# Fitting an antibody Fv to a GIY-YIG nuclease surface

This site posed a mixed chemical problem: a helix rich in lysines, with acidic residues among and beside them, lay next to largely hydrophobic strands. A binder had to cover both without stripping water from charges that it left unpaired. The target was a GIY-YIG nuclease family protein from a Patescibacteria bacterium, possibly a single domain of it.

Target sequence: MYFVYLLKLVNRKIYTGSTPDIKHRIKEHKLGKCKATKDFRPVKLIWCCIFPKRLQARRFENYLKTGSGQAFRNKRLICN

Starting Fv: VH: QVQLQESGAEVMKPGASVKISCKATGYTFTNYTMEWVKQRPGHGLEWIGEIYLSKGSTYYNEKFKGKATFTADTSSNTAYMQLSSLTSEDSAVYYCARSRRGTFYWGQGTTLTVSS VL: DIELTQSPATLSVTPGDSVSLSCRASQSGIGMQHWYQQKSHESPRLLIKYATFRTSGIPSRFSGSGSGTDFTLSINSVETEDFGMYFCQQLLDLSDTFGGGTKLEIK

Predicted starting complex, target first:
């Protein structure tokens, strides 16, 4: 199992990542062990999905980081 | 074959300390996290904390800070939990569990009885 | 801290019945929730991981559903081997949280 996830940062921006171990990875973010997010804590896991293959997760993560992927994410994945 | 063998049942007096062992076989000990869980009748399962065996770092449930201390001996593939200042509230079954990718593989449990 | 409330505390059924066990979280989670079975004098056994994914070797009569704060374990056509305790677990925060359990017993 491979996870693609979104974190809401304290500056209201969305961080996109992927991991084979969501529990451990989220703890690392929250404990300040991730350079990309350590200065924007507290962070909140706001969305995730699961892929059977690593390549599928990596492709979707990369898509969500594009301009069109961010628009899709904001309209479809994190609408409250 | 993965196995977690915990130490045998313990009967202790209030105020004492006890050290419960969890010997791991069948996998690379330092590649996983060891979790500790308390079970009392009527209270369900309570997560005590974990030790990341690759780095030796520990994280405790706030409720158990000062009560539980985790150590490990990588030469014997054994994790330990020490419980201090025992009271009757500490009477329970204690599990170790190997954790990888958020899933637990459980030991058989160690029964601790604290009585005066 | 996340609190998990399981209901009902006890569920008395006849083999062949279909049942649903509830786990409710005090805060919204994102599917990072597991279900365990524990029979008398045994350690817990993982049934369902991440709310919906059946563990290898678990019969298809077991299924998990839910998101947010409400999670359900369903057992279609209960068998005599299914009686015992069922616990939910939430992995959303820095610490793990378990529910109080539901006892599935023969009527």
């Amino acid at each position: 199992m491979y996870f693609v996830y979104l974190l809401k940062l304290v500056n209201r921006k969305i961080y996109t990542g992927s991991t084979p171990d969501i529990k451990h990875r989220i703890k690392e973010h929250k404990l300040g062990k991730c350079k990309a997010t350590k200065d924007f804590r507290p962070v909140k896991l706001i969305w995730c999905c699961i892929f059977p293959k690593r390549l599928q997760a990596r492709r979707f993560e990369n898509y969500l980081k594009t301009g069109s992927g961010q628009a899709f994410r904001n309209k479809r994945l994190i609408c409250n | 074959q993965v196995q977690l063998q915990e130490s045998g049942a313990e009967v202790m007096k209030p105020g004492a300390s006890v050290k419960i062992s969890c010997k791991a076989t069948g996998y690379t000990f330092t590649n996983y996290t060891m979790e500790w869980v308390k079970q009392r009748p009527g209270h369900g399962l309570e997560w005590i904390g974990e030790i990341y065996l690759s780095k030796g770092s520990t994280y405790y449930n706030e409720k158990f800070k000062g009560k539980a201390t985790f150590t490990a001996d990588t030469s014997s593939n054994t994790a330990y939990m020490q419980l201090s200042s025992l009271t009757s509230e500490d009477s329970a079954v204690y599990y170790c569990a190997r954790s990888r990718r958020g899933t637990f593989y459980w030991g058989q449990g160690t029964t601790l009885t604290v009585s005066s | 801290d996340i609190e998990l409330t399981q209901s009902p505390a006890t569920l008395s059924v006849t083999p062949g019945d279909s049942v649903s066990l509830s786990c409710r979280a005090s805060q919204s989670g994102i599917g990072m929730q597991h279900w365990y079975q524990q029979k008398s004098h045994e350690s817990p056994r993982l049934l369902i991981k991440y709310a919906t994914f059946r563990t290898s070797g678990i019969p298809s009569r077991f299924s998990g559903s839910g998101s947010g704060t409400d999670f359900t374990l369903s057992i279609n056509s209960v068998e005599t081997e299914d009686f015992g305790m069922y616990f939910c677990q939430q992995l959303l925060d820095l610490s793990d949280t378990f529910g109080g359990g539901t006892k599935l017993e023969i009527k």

Every verdict on binding came from a prediction, and the structures too were computed rather than measured. HC and LC mark the binder's heavy and light chains, numbered sequentially instead of by an antibody scheme. Each candidate was built on the best design so far and compared with it.

## The light chain and the target's strands

LC p.Lys49Tyr came out behind the starting design in the prediction. The original framework lysine rested against target Met1. The tyrosine version could not be placed reliably on the target, so there were no new contacts to explain the loss.

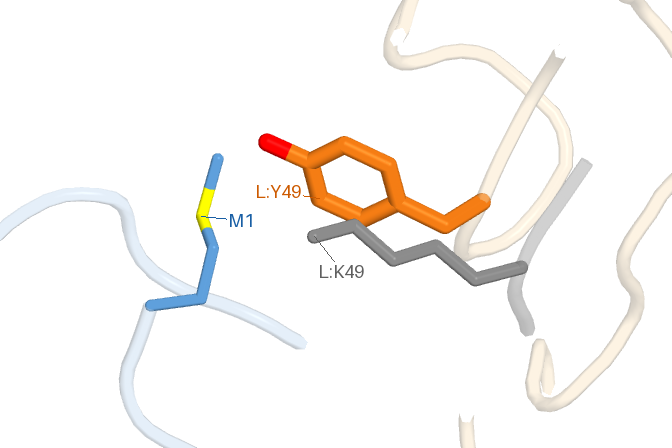
LC p.Lys49Tyr is shown with the old side chain in gray, the new one in orange and target Met1 in blue. Dashes in these pictures mark polar contacts in a single prediction; a bond that most other predictions lack is treated as absent in the text.

The prediction also put LC p.Ile30Lys behind. In CDR-L1, the isoleucine had nestled against target Leu45, Ile46 and Trp47. The lysine gave no trustworthy arrangement of the complex, though a charge would plausibly be costly against such a nonpolar patch. The starting design stayed.

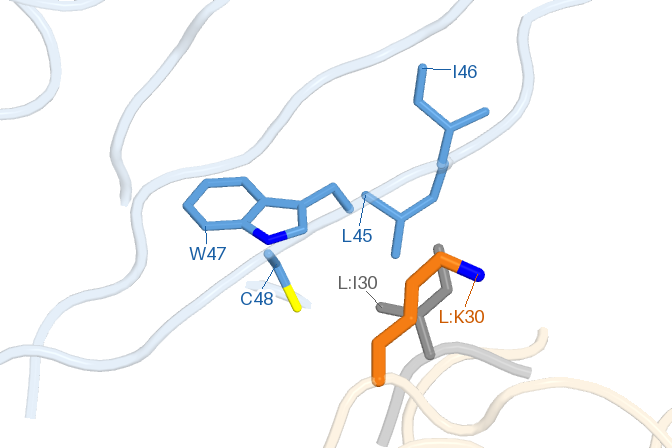
LC p.Ile30Lys appears with target Leu45, Ile46, Trp47 and Cys48.

## The charged helix

HC p.Thr33Ser + HC p.Tyr52Glu + LC p.Asp96Glu came out far ahead in the prediction and became the best design so far. HC Ser33 hydrogen-bonded to target His24, where threonine had made no lasting contact. HC Glu52 kept the tyrosine's contact with that histidine, despite lying near the like charges of target Asp21 and Glu28. LC Glu96 retained the salt bridge to target Lys23 and added one to Lys27, perhaps through the reach of its extra methylene.

Nearby, HC Glu50 engaged target His24 and HC Tyr59 met target Lys27, while LC Leu94 lost a backbone hydrogen bond to that lysine. Because the changes arrived together, none could take the credit alone.

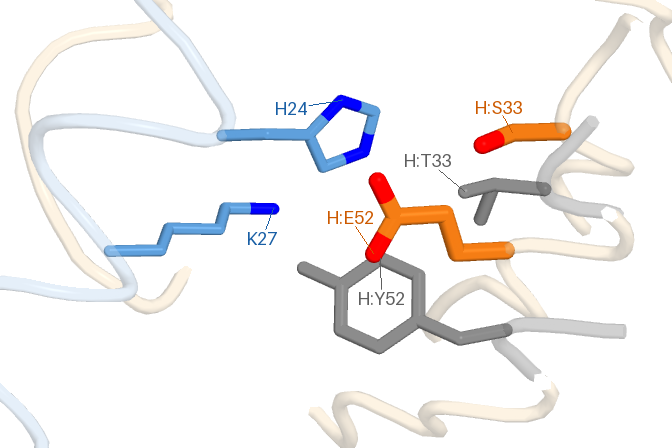
HC p.Tyr52Glu + HC p.Thr33Ser are drawn with target His24 and Lys27.

## CDR-L1 and CDR-H2

With LC p.Gly31Leu, the design moved far ahead in the prediction, and the change was kept. Glycine had made no consistent contact, whereas leucine reached target Cys48 and Ile50. Covering more of the hydrophobic strand was the likely benefit. LC Leu92 also gained a backbone hydrogen bond to target Lys30, while LC Lys49 loosened from target Met1.

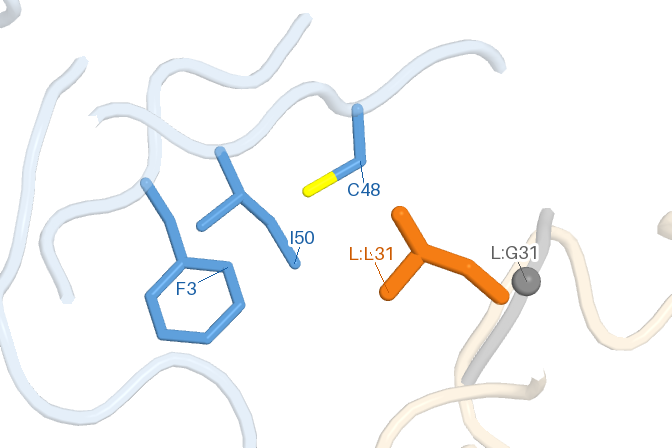
LC p.Gly31Leu is shown beside target Phe3, Cys48 and Ile50.

LC p.Ile30Val came out level in the prediction and was not adopted. Valine preserved the contacts with target Leu45, Ile46 and Trp47 and added Cys48, suggesting that either branched hydrophobic residue suited the patch.

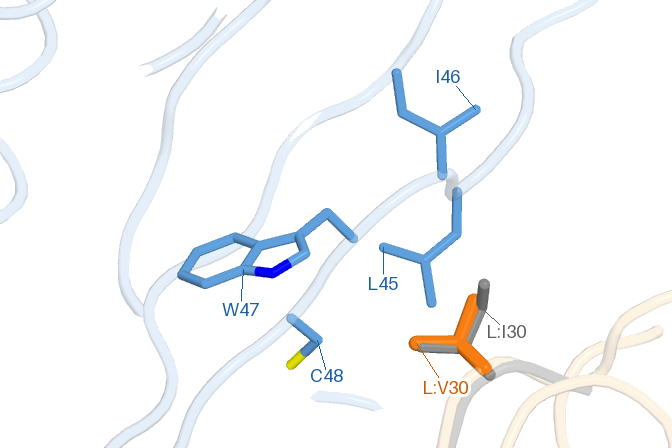
Target Leu45, Ile46, Trp47 and Cys48 accompany LC p.Ile30Val.

HC p.Leu53Ile left the prediction essentially unchanged, so leucine stayed. Neither isomer held a contact with the target. Elsewhere, HC Glu52 moved clear of target Asp21 and LC Asp93 lost its salt bridge to target Lys30, effects that may have offset each other.

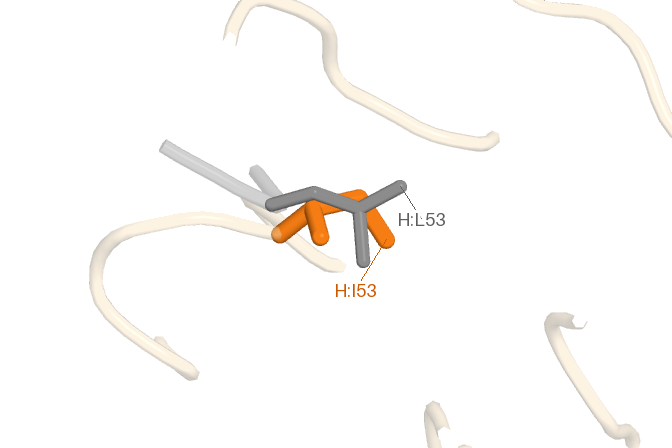
HC p.Leu53Ile appears alone, with no target residue near enough to draw.

For LC p.Met32Leu, the prediction was roughly a tie, and methionine remained. It had touched target Ile22 and Lys23, while leucine met only Ile22, so that lysine contact apparently contributed little.

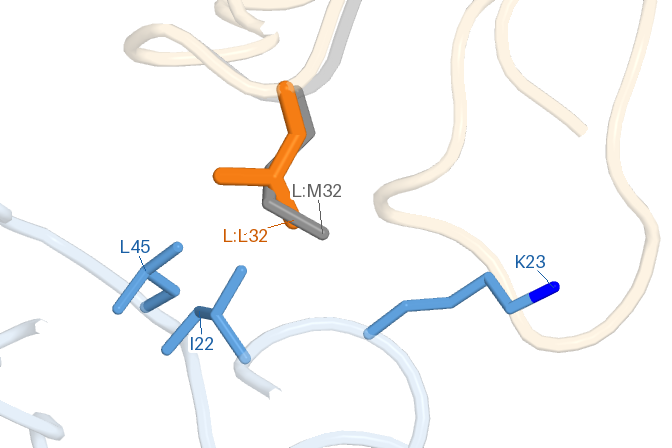
LC p.Met32Leu is drawn with target Ile22, Lys23 and Leu45.

## The loops around the helix

The candidate HC p.Tyr59Asn + LC p.Lys49Gln + LC p.Leu91Tyr fell far behind in the prediction and was dropped. HC Tyr59 had lain across target Lys27 and Leu31, and the shorter asparagine held neither. LC Gln49 made firmer contact with target Met1, and LC Tyr91 added target Lys27 to the existing Lys23 contact.

HC Ser99 gained a hydrogen bond to target Lys23, but HC Glu50 lost its salt bridge there, and both HC Glu50 and Ser33 lost hydrogen bonds to target His24. HC Lys55 also approached the like charge of target Lys33. The disrupted polar network probably mattered, although the responsible change was not isolated.

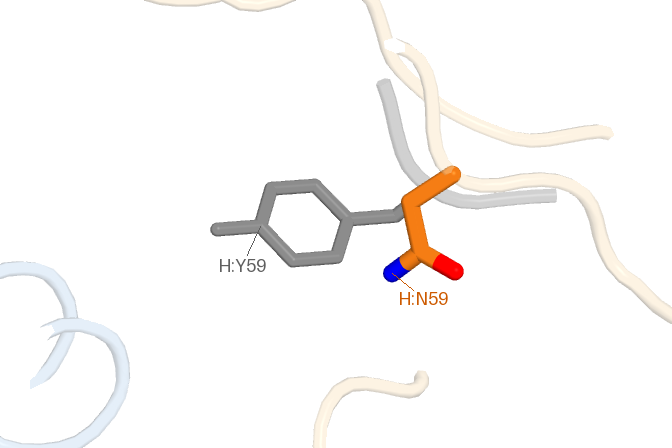
HC p.Tyr59Asn is shown with the old binder overlaid on the new pose and no target residue within drawing range.

On its own, HC p.Tyr59Arg came out behind in the prediction and was set aside. Arginine still touched target Leu31 but brought positive charge close to Lys27. The same HC Glu50 and Ser33 bonds disappeared, although HC Arg101 gained a backbone hydrogen bond to target Asp21. A neutral ring seemed better suited to lying along a lysine's hydrocarbon stem.

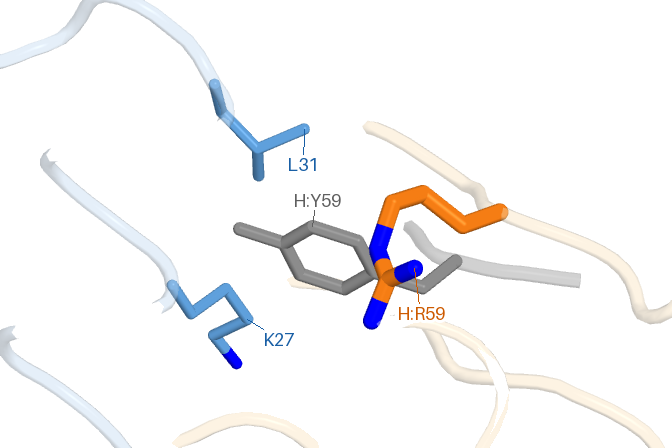
HC p.Tyr59Arg appears with target Lys27 and Leu31, the old binder superimposed on the new pose.

HC p.Tyr59Lys + HC p.Phe104Asp + LC p.Leu92Val landed far behind in the prediction, and none was kept. HC Lys59 merely grazed target Leu31, and HC Asp104 lacked the phenylalanine's faint contact with target Lys23. LC Val92, like leucine, touched target Leu45 and made the backbone hydrogen bond to Lys30.

New hydrogen bonds from HC Ser99 and Arg101, and less repulsion around HC Glu52, did not rescue the candidate. Losing the tyrosine's packing would fit the other results at HC 59, but the accompanying changes may have contributed.

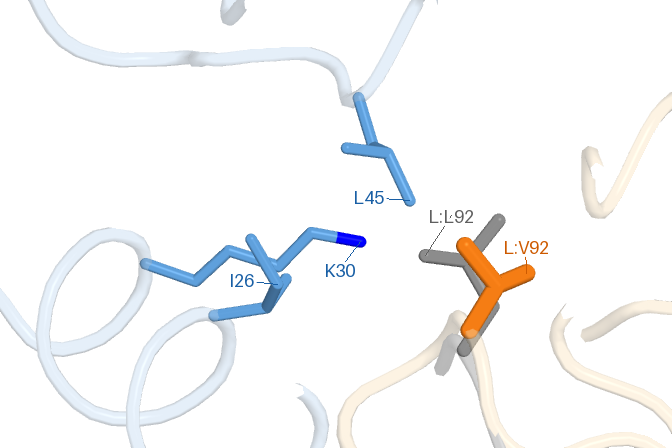
LC p.Leu92Val is shown with target Ile26, Lys30 and Leu45.

HC p.Phe104Val came out ahead in the prediction and was carried forward. The CDR-H3 phenylalanine had only brushed target Lys23, and valine made no regular contact. LC Glu96 settled against that lysine, while HC Ser33 lost its hydrogen bond to target His24. These contacts did not clearly explain the gain.

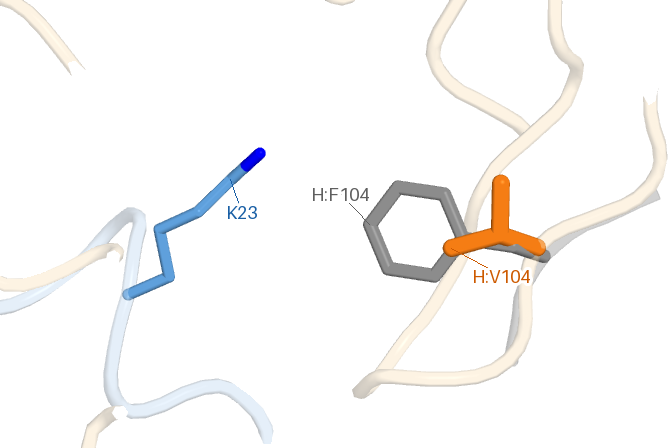
HC p.Phe104Val is drawn with target Lys23.

## The nonpolar contacts and the helix end

Tried on this new background, LC p.Ile30Val again drew level in the prediction, and isoleucine stayed. It now touched target Leu45, Ile46 and Cys48; valine added Trp47 without evident benefit.

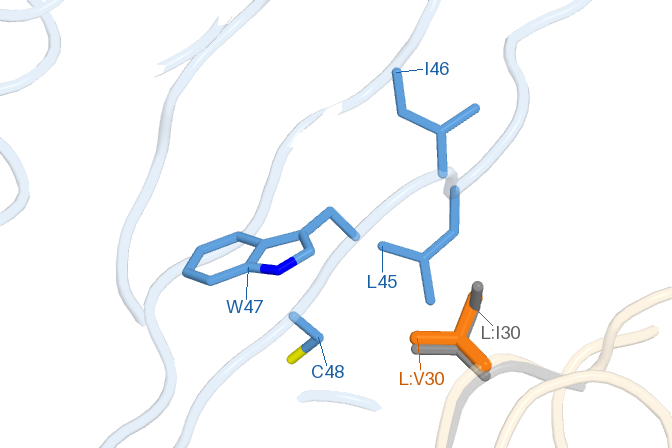
LC p.Ile30Val appears beside target Leu45, Ile46, Trp47 and Cys48.

LC p.Leu94Asp put the design far behind in the prediction and was discarded. The CDR-L3 leucine had spanned target Lys27, Lys30 and Leu31, and aspartate exchanged that packing for a salt bridge to Lys30. HC Glu50 lost its hold on target Lys23 and His24, while HC Glu52 picked up target Leu31 and Lys33. The interface seemed to have shifted, with new charge pairing a poor substitute for nonpolar fit.

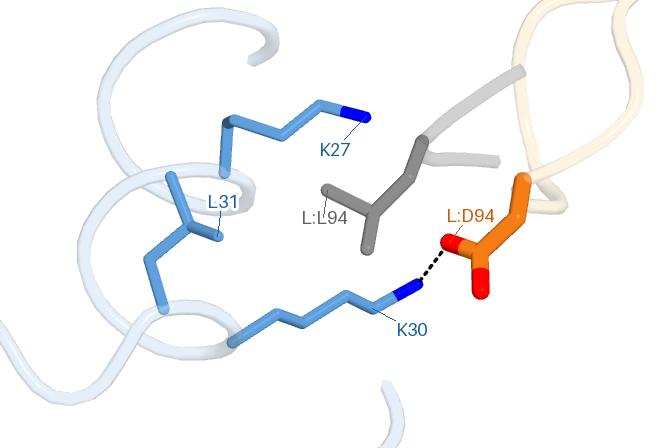
LC p.Leu94Asp is shown with target Lys27, Lys30 and Leu31.

At the same position, LC p.Leu94Trp also came out far behind in the prediction, so leucine remained. Tryptophan kept target Lys30 and Leu31 but lost Lys27, and added strand contacts from LC Ile30 and Tyr50 did not compensate. Together with aspartate, this suggested that shape mattered as well as hydrophobicity.

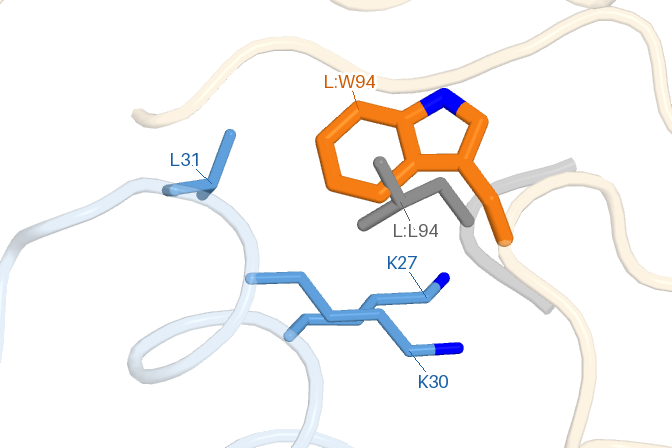
Target Lys27, Lys30 and Leu31 are drawn around LC p.Leu94Trp.

The prediction placed HC p.Ser57Glu about even, and it was not retained. Serine had scarcely reached target Lys33, whereas glutamate formed a salt bridge with it. The cost of drawing both charges away from water may have cancelled their attraction.

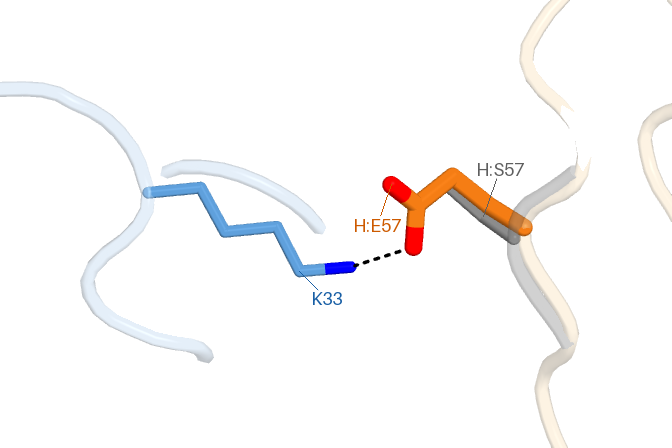
HC p.Ser57Glu appears with target Lys33.

LC p.Met32Leu once more came out level in the prediction and was left out. As before, leucine kept the methionine's contact with target Ile22 and gave up Lys23 at little apparent cost.

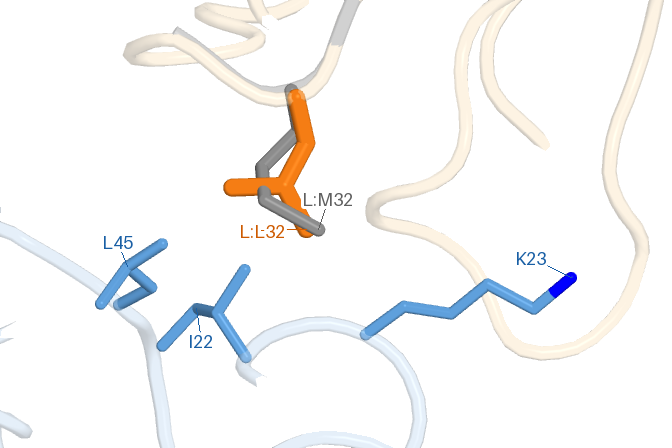
LC p.Met32Leu is shown beside target Ile22, Lys23 and Leu45.

## The interface as a whole

The best design overall carried HC p.Thr33Ser + HC p.Tyr52Glu + HC p.Phe104Val + LC p.Gly31Leu + LC p.Asp96Glu. It came out far ahead of the start in the prediction, with a confidently modelled interface.

Final Fv: VH: QVQLQESGAEVMKPGASVKISCKATGYTFTNYSMEWVKQRPGHGLEWIGEIELSKGSTYYNEKFKGKATFTADTSSNTAYMQLSSLTSEDSAVYYCARSRRGTVYWGQGTTLTVSS VL: DIELTQSPATLSVTPGDSVSLSCRASQSGILMQHWYQQKSHESPRLLIKYATFRTSGIPSRFSGSGSGTDFTLSINSVETEDFGMYFCQQLLDLSETFGGGTKLEIK

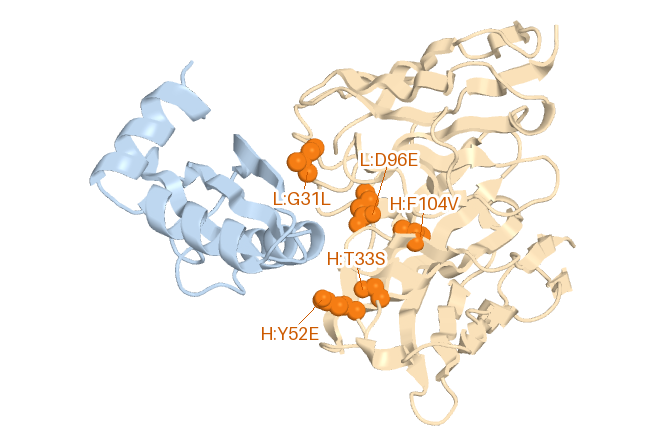
The whole final complex shows the target in pale blue and the binder in pale orange, with orange spheres for side chains that differ from the start.

Against the helix, the predictions favored an acidic cluster: HC Glu35, HC Glu50 and LC Glu96 paired with target Lys23, and the latter two also reached Lys27. HC Glu50 and Glu52 hydrogen-bonded to target His24. Beside them, the preference was for a neutral aromatic at HC 59 and leucine at LC 94, both covering target Lys27 and Leu31. Valine was preferred to phenylalanine at HC 104, for unclear reasons.

Along the strands, the predictions favored hydrophobic coverage, with isoleucine or valine at LC 30 and especially leucine at LC 31. Either methionine or leucine at LC 32 served against target Ile22.

They argued against lysine at LC 30, tyrosine at LC 49, positive charge at HC 59, and aspartate or tryptophan at LC 94. An added salt bridge alone did not ensure better predicted binding, and every candidate modelled with HC Glu50 parted from target Lys23 came out behind.